Target, a cyclic nucleotide-binding domain-containing protein from Nocardioides: MAADPEIVEALGRTDLFSGLGRKHLTAIASQARLVHHAEGKDITEQGGGAAGFHLIKEGNASVHVNGQDRPGLGPGDYFGEISMIDGQPRSATVHAETEMTTISIPSWSFHPILEEEPEVAKVLLKVLCARLRAVESAR

Starting nanobody binder, numbered sequentially along its chain: QVQLVESGGGLVQSGDSLRLSCTASGRTIEYYNVGWYRQAPGKRRELVADIKTNGYTKYADSVKGRFTISRDNTKDTVYLQMNSLKPEDTAVYYCNARLPNGLLSYWGKGTQVTVSS

The two are predicted to dock like this:
């Protein structure tokens, strides 16, 4: 299935996927959907819904962890990548501050790529290691 | 904790340039997306410019073409070059560093920029 080139480019601009070549970016992009969110709605992975990744195309969101506000997320920012990878629900609430459009990838559609393409897993491991180092240096 | 120190603010005239610096504690800035925000009296804090860990940048429409954000990970510093300053740019400028997924977020204390006509 052909992937939207705009989605391929948007995914490639993230730190998460920037280490991947076009073959893998295209495979991941082919699993993506454009999803619209009304202003004021929580974009959560709660309940029986699929865990997933969301890259913001249009609009702005806020991230709430333990009731603390943080700088907003806007176009080019993403969330839900851990949930996409491990299939577990996200603990943080992401709230649409405006009407939003996201490029969204469900965990269930992403997992076969991880199982069959070791290069994707290697790139993601390096990103996750960088995250761990950031957490360790903040202590 | 990551500590952020802003510097470079001051009082300047319309049309002048300033360069703001945001320096992080330790060798940590390379792991974070860093944004410059500003808050004028009576207004909400707004994004001015943002730079990602991979170098991708974005700017508020009001500053495009005049401001440039850059990072030097070897100095643990992110810069905001502000050219062609206008009185409307008067605000306290804050640096924010956050993980790419928006978790672990830190704010500096801010630096005042005042642009007189």
């Amino acid at each position: 299935m052909a992937a939207d080139p705009e989605i391929v480019e948007a995914l490639g601009r993230t730190d998460l996927f920037s280490g991947l070549g076009r073959k893998h970016l295209t495979a991941i992009a082919s699993q993506a959907r454009l999803v619209h969110h009304a202003e004021g709605k929580d974009i959560t992975e709660q309940g029986g819904g699929a865990a997933g990744f969301h890259l913001i195309k249009e609009g702005n969101a806020s991230v709430h962890v333990n009731g603390q506000d943080r700088p907003g997320l806007g176009p080019g920012d993403y969330f839900g990548e851990i949930s996409m990878i491990d299939g577990q629900p996200r603990s943080a609430t992401v709230h649409a501050e405006t009407e939003m459009t996201t490029i969204s990838i469900p965990s269930w559609s992403f997992h076969p790529i991880l199982e069959e393409e070791p290069e994707v897993a290697k790139v993601l491991l390096k990103v996750l290691c960088a995250r761990l180092r950031a957490v360790e240096s903040a202590r | 904790q990551v500590q952020l120190v802003e510097s470079g603010g001051g009082l300047v005239q319309s049309g002048d340039s300033l360069r703001l610096s945001c320096t992080a504690s330790g060798r940590t800035i390379e792991y974070y997306n860093v944004g410059w925000y500003r808050q004028a009296p009576g207004k909400r804090r707004e994004l001015v410019a943002d730079i990602k860990t991979n170098g991708y940048t974005k700017y508020a429409d009001s500053v495009k073409g005049r401001f440039t954000i850059s990072r030097d990970n070897t100095k643990d510093t992110v810069y905001l070059q502000m050219n062609s300053l206008k009185p409307e740019d008067t605000a306290v400028y804050y640096c924010n560093a956050r993980l790419p997924n928006g978790l672990l977020s830190y704010w500096g204390k801010g630096t005042q920029v005042t642009v007189s006509s």

Every structure and binding effect here is a computational prediction, not a measurement.

## Design 1

Problem: How does binding shift, if at all, when the starting binder, our first reference, takes Y31E/Y106L?

Solution: Predicted binding shifts sharply downward. In the reference, CDR1's Y31 lies against the target's helical A130, R133 and A134, while CDR3's Y106 grazes target A138. The mutant cannot be placed reliably, so losing Y31's aromatic packing is only a plausible cause.

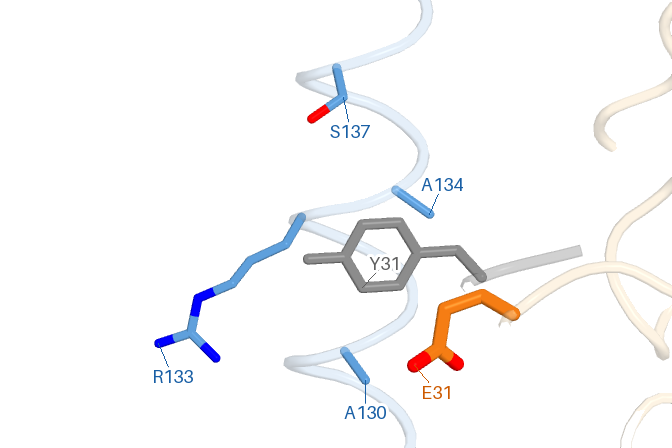
Y31E beside target A130, R133, A134 and S137, with the old side chain gray, the new orange and target residues blue. In every panel, a dashed line is a polar contact in that particular model; only those that persist from model to model count as bonds in the text.

## Design 2

Problem: Would N101S/S105T likely compromise the binder's hold?

Solution: Yes, the predicted loss is large. Of these CDR3 residues, N101 hydrogen-bonds to target E81 and S105 rests against target R70. Serine may be too short to reach E81, but no dependable binding arrangement emerges to check this.

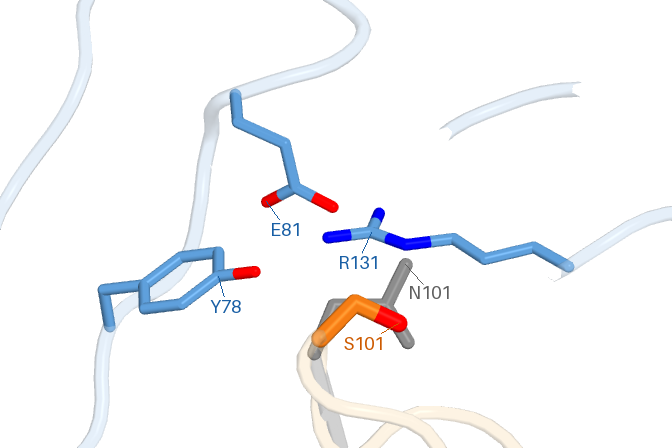
N101S near target Y78, E81 and R131.

## Design 3

Problem: If we swap in L99Y/P100S, does the binder hold on any differently?

Solution: Yes, it is predicted to lose much of its hold. CDR3's L99 only brushes target A134 and V135, whereas P100 sits against target D15 and R131. The mutant's placement is uncertain; proline's rigid ring may shape the loop, or tyrosine may crowd it.

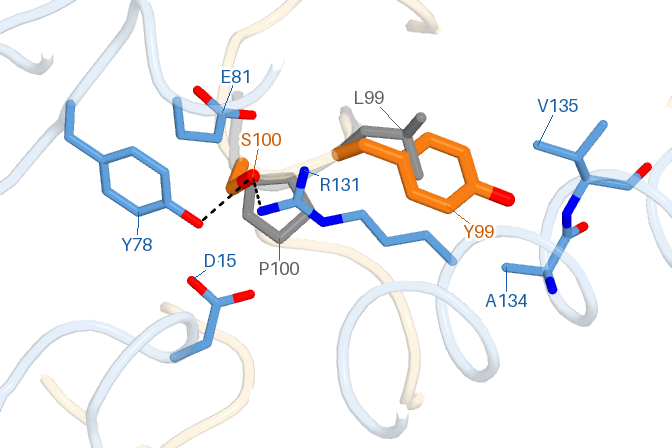
L99Y/P100S among target D15, Y78, E81, R131, A134 and V135.

## Design 4

Problem: What is Y56L/Y106R likely to do to binding?

Solution: It is predicted to diminish it. In CDR2, L56 still meets target R13, but R106 gives up tyrosine's light touch on target A138. Despite gains elsewhere, binder V2, P100 and N101 each lose packing, so the cost may be indirect.

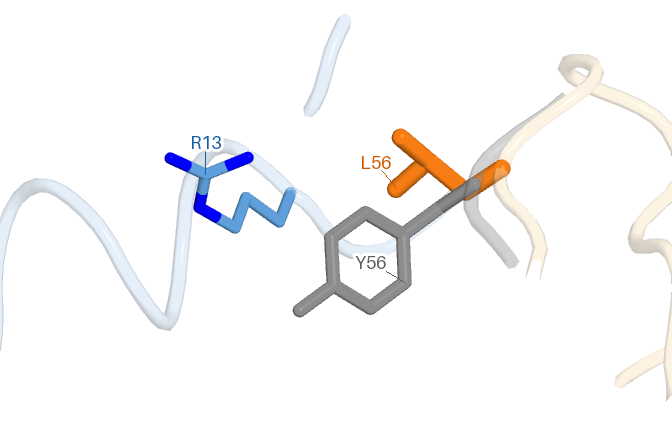
Y56L beside target R13.

## Design 5

Problem: Would you expect T53R/Y56A to loosen the binder's hold?

Solution: Yes, the modelled hold loosens. CDR2's R53 turns a faint contact with target D15 into a salt bridge, but A56 cannot reach target R13 as tyrosine does. Binder K58 also loses its salt bridge to target D77, and such losses apparently outweigh the gain.

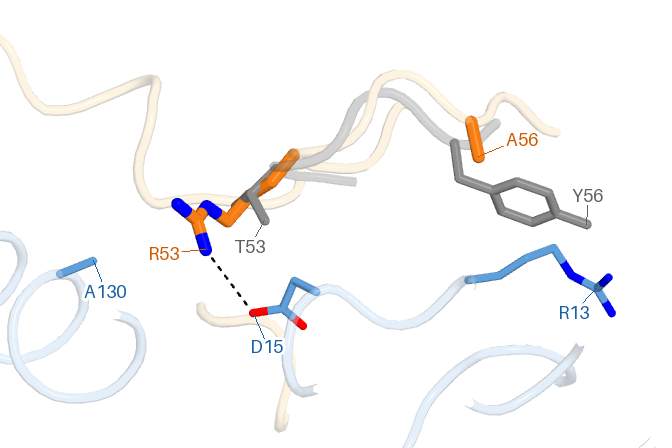
T53R/Y56A with target R13, D15 and A130.

## Design 6

Problem: Can you tell how binding shifts, if at all, with Y32V/P100I?

Solution: Computed binding falls steeply, leaving no trustworthy complex. CDR1's Y32 lies against target A134 and hydrogen-bonds to its backbone, a bond valine's side chain cannot make. Isoleucine also removes the backbone constraint of P100, so either mutation could be responsible.

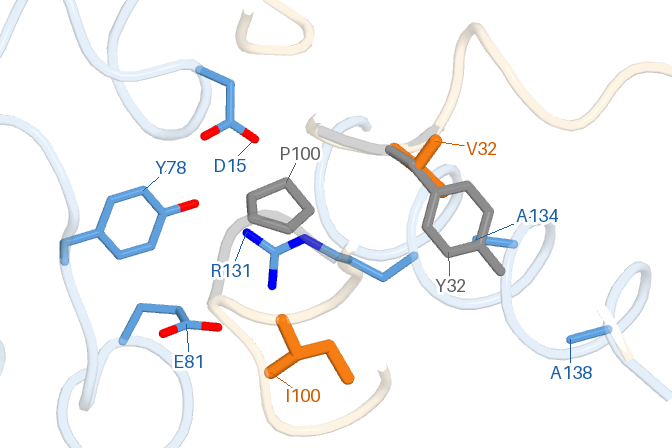
Y32V/P100I, laid onto the reference pose, near target D15, Y78, E81, R131, A134 and A138.

## Design 7

Problem: Is N101Y/L104R likely to compromise the hold on the target?

Solution: Yes, severely, according to the prediction. A bulky ring replaces the small amide that bonds to target E81, and a charge replaces the leucine against hydrophobic target V135. Both look like poor matches, though the new contacts are too uncertain to read.

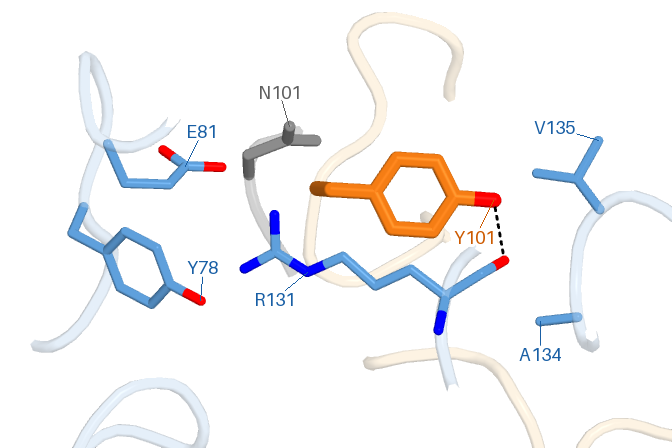
N101Y with target Y78, E81, R131, A134 and V135.

## Design 8

Problem: With N101G/S105A swapped in, does the binder grip any differently?

Solution: Yes, its predicted grip weakens. G101 loses the hydrogen bond to target E81, and A105 only skims target R70. Binder R98 gains a salt bridge to target D77, seemingly too little to compensate, as binder V2, Y31 and Y32 also lose packing.

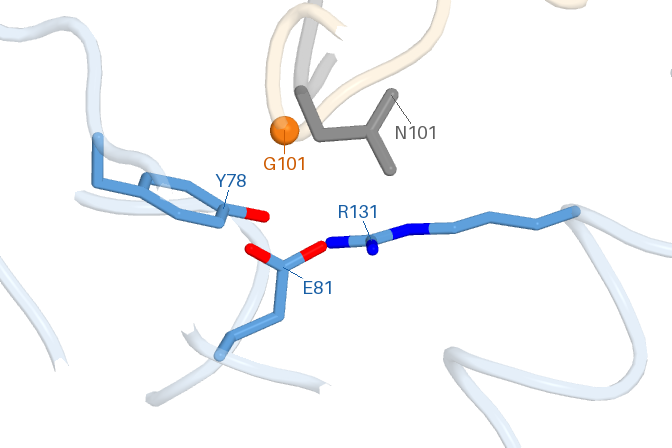
N101G near target Y78, E81 and R131.

## Design 9

Problem: What is the likely effect of Y31N/P100I on binding?

Solution: A large predicted drop. The mutations remove the tyrosine covering the target helix at A130, R133 and A134 and the proline touching target D15 and R131. No credible complex results, and their contributions cannot be separated.

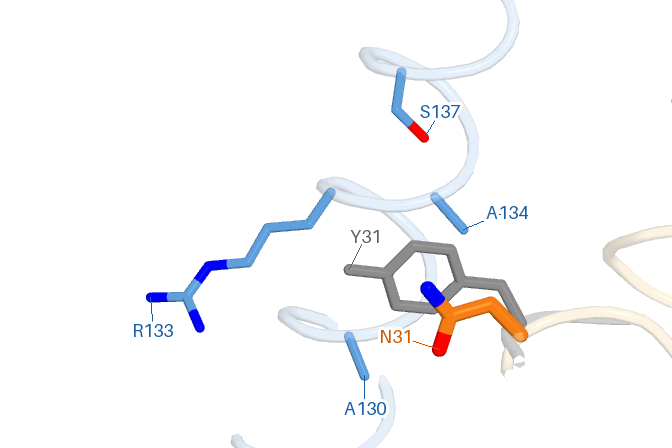
Y31N beside target A130, R133, A134 and S137.

## Design 10

Problem: Should we expect R98I/G102L to loosen the hold?

Solution: Yes, the computed hold loosens greatly. In the reference's CDR3, R98 leans on target P71 and G102 lies near target R70 and L73. Losing arginine's reach or adding leucine's bulk could disturb the loop, but the mutant's position remains unresolved.

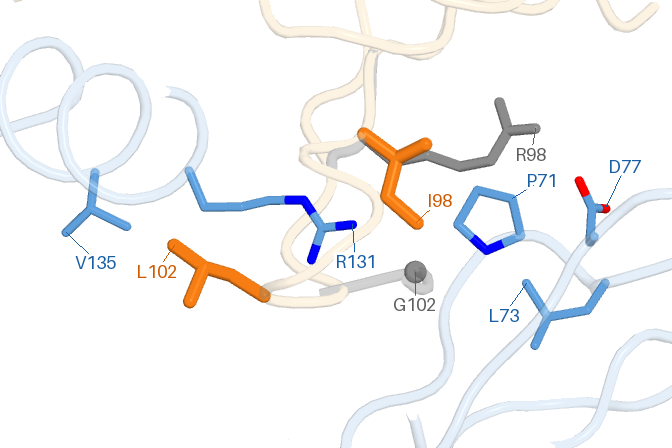
R98I/G102L, laid onto the reference pose, with target P71, L73, D77, R131 and V135.

## Design 11

Problem: How, if at all, does binding shift with N54V/K58R?

Solution: Predicted binding shifts upward, making this the reference. In CDR2, V54 gives up a hydrogen bond to target R13's backbone but stays against target D15. R58 keeps the salt bridge to target D77 and trades a hydrogen bond to target P75's backbone for packing against neighboring G74.

The benefit may come from CDR3, where R98 now pairs with target D77, P100 meets target Y78, and L103's backbone hydrogen-bonds to target R70.

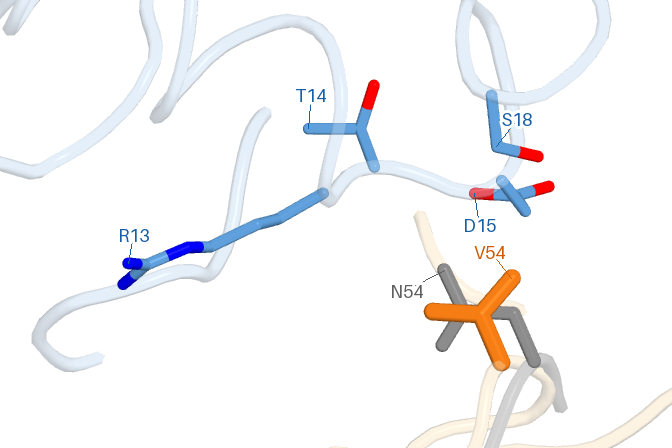
N54V beside target R13, T14, D15 and S18.

## Design 12

Problem: Would R58M/N101W likely compromise the binder's grip?

Solution: Yes, the modelled grip is far weaker, with no reliable placement. Neutral methionine cannot form a salt bridge with target D77, and tryptophan is probably a poor substitute for the compact amide beside target E81.

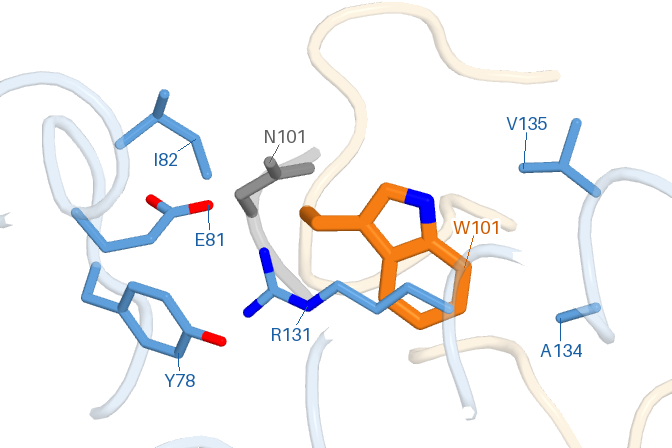
N101W among target Y78, E81, I82, R131, A134 and V135.

## Design 13

Problem: If we introduce Y32E/R58G, does the binder hold the target differently?

Solution: Yes, it is expected to lose hold. E32 lacks tyrosine's hydrogen bond to target A134's backbone and hardly reaches that residue. G58 abandons target G74 and the D77 salt bridge. Binder Q1 and Y31 also lose helix contacts, suggesting that the disturbance spreads.

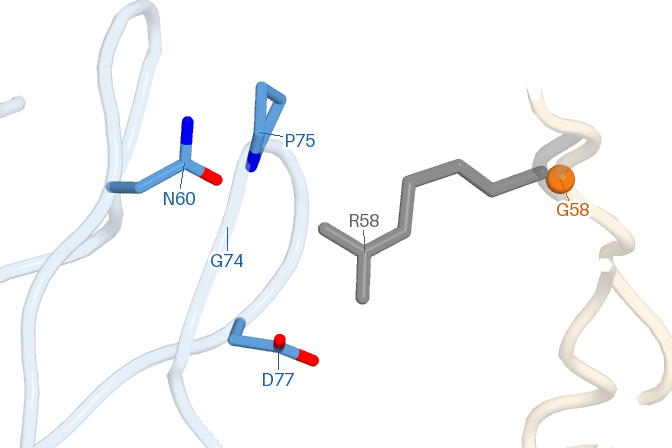
R58G near target N60, G74, P75 and D77.

## Design 14

Problem: What is K52R/G102S likely to do to binding?

Solution: It is predicted to enhance it, and this design becomes the reference. CDR2's R52 keeps the salt bridge to target D77 and adds a hydrogen bond to target G76's backbone, consistent with arginine's broader set of donors. S102 replaces glycine's glancing contact with a hydrogen bond from its own backbone to target R70. Either gain may offset the packing lost elsewhere.

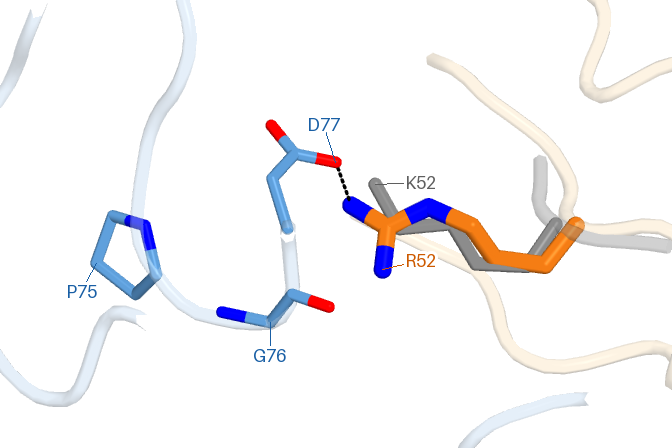
K52R beside target P75, G76 and D77.

## Design 15

Problem: Would you expect T53I/L103E to loosen the binder's hold?

Solution: No, the predicted hold tightens, giving a new reference. I53 settles against target D15, which threonine only brushes. E103 retains its backbone hydrogen bond to target R70, adds a salt bridge to target R90 and rests against target A92. Nearby, binder N101 and S102 gain packing against target F79 and V63, respectively. Charge pairing and closer fit may both contribute.

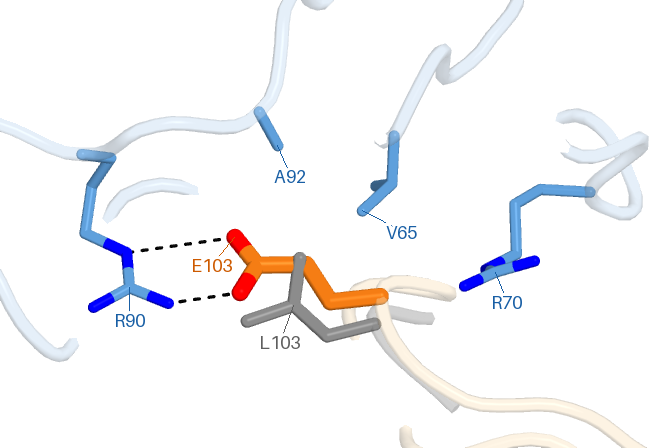
L103E with target V65, R70, R90 and A92.

## Design 16

Problem: Can you say how binding shifts, if at all, with P100F/S102G?

Solution: Modelled binding shifts far downward. F100 stays against target R131 but exchanges target Y78 for V135. G102 loses serine's packing against target V63 and L73 and its hydrogen bonds with target R70 and P71. Binder N101's bond to target E81 also disappears, suggesting that the loop sits differently.

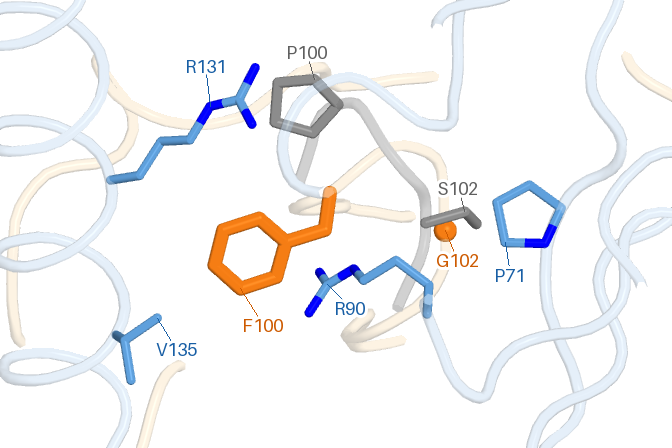
P100F/S102G, with the old binder laid onto the new pose, near target P71, R90, R131 and V135.

## Design 17

Problem: Is Y31W/N101F likely to compromise the hold?

Solution: Yes, the expected loss is large, and no convincing complex emerges. Phenylalanine's side chain cannot reproduce N101's hydrogen bond to target E81. Tryptophan keeps an aromatic face for the target helix, but this pair cannot show whether it is tolerated.

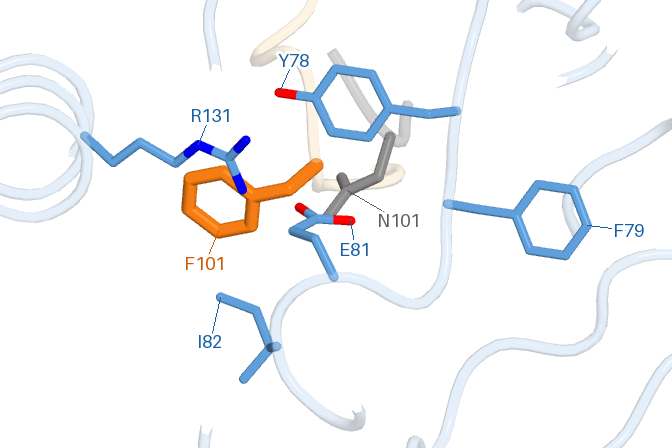
N101F, laid onto the reference pose, among target Y78, F79, E81, I82 and R131.

## Design 18

Problem: If we swap in N33H/E103D, does the binder hold on any differently?

Solution: Yes, its computed hold is much weaker. D103 keeps the charge but may be too short to reach target R90. In CDR1, histidine adds bulk where N33 grazes target D77. Without a dependable structure, both explanations remain tentative.

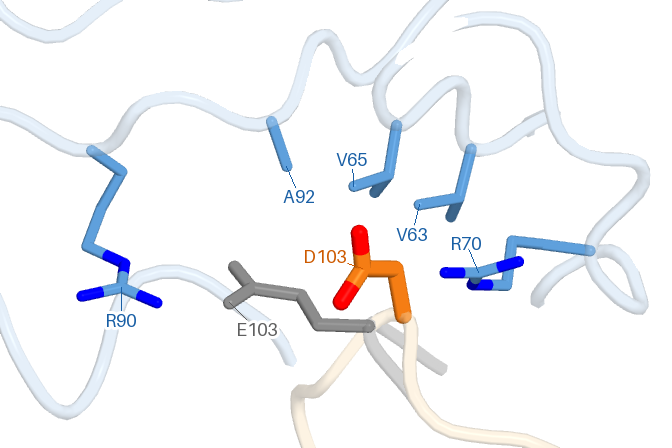
E103D, laid onto the reference pose, near target V63, V65, R70, R90 and A92.

## The resulting binder

Design 15 is the best overall. It carries K52R/T53I/N54V/K58R/G102S/L103E, has a confidently modelled interface, and is predicted to bind far better than the start.

Final sequence: QVQLVESGGGLVQSGDSLRLSCTASGRTIEYYNVGWYRQAPGKRRELVADIRIVGYTRYADSVKGRFTISRDNTKDTVYLQMNSLKPEDTAVYYCNARLPNSELSYWGKGTQVTVSS

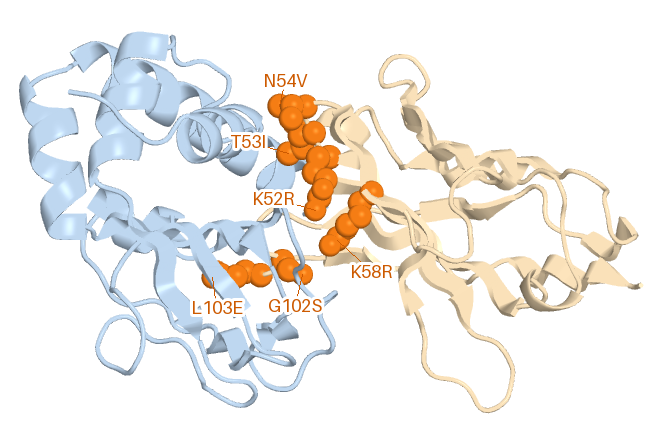
The final complex, with the target pale blue, the binder pale orange and side chains that differ from the start as orange spheres.

## What the target wants

The predictions favor complementary charges: binder R52, R58 and R98 around target D77, and binder E103 reaching target R90. In CDR3, they favor P100 against target Y78 and R131, followed by small polar residues, with N101 bonding to target E81 and S102 to target R70 and P71.

They also favor binder Y31 and Y32 on the target helix around A134, Y56 against target R13, and branched hydrophobic I53 and V54 against target D15. Framework Y37 and W107 meet target P71, though neither is varied.

Because the mutations come in pairs, individual preferences are inferences. Still, every design replacing binder Y31, Y32, Y56, P100 or N101 has weaker predicted binding, as does each that removes the positive charge at position 58, so these are the changes to avoid.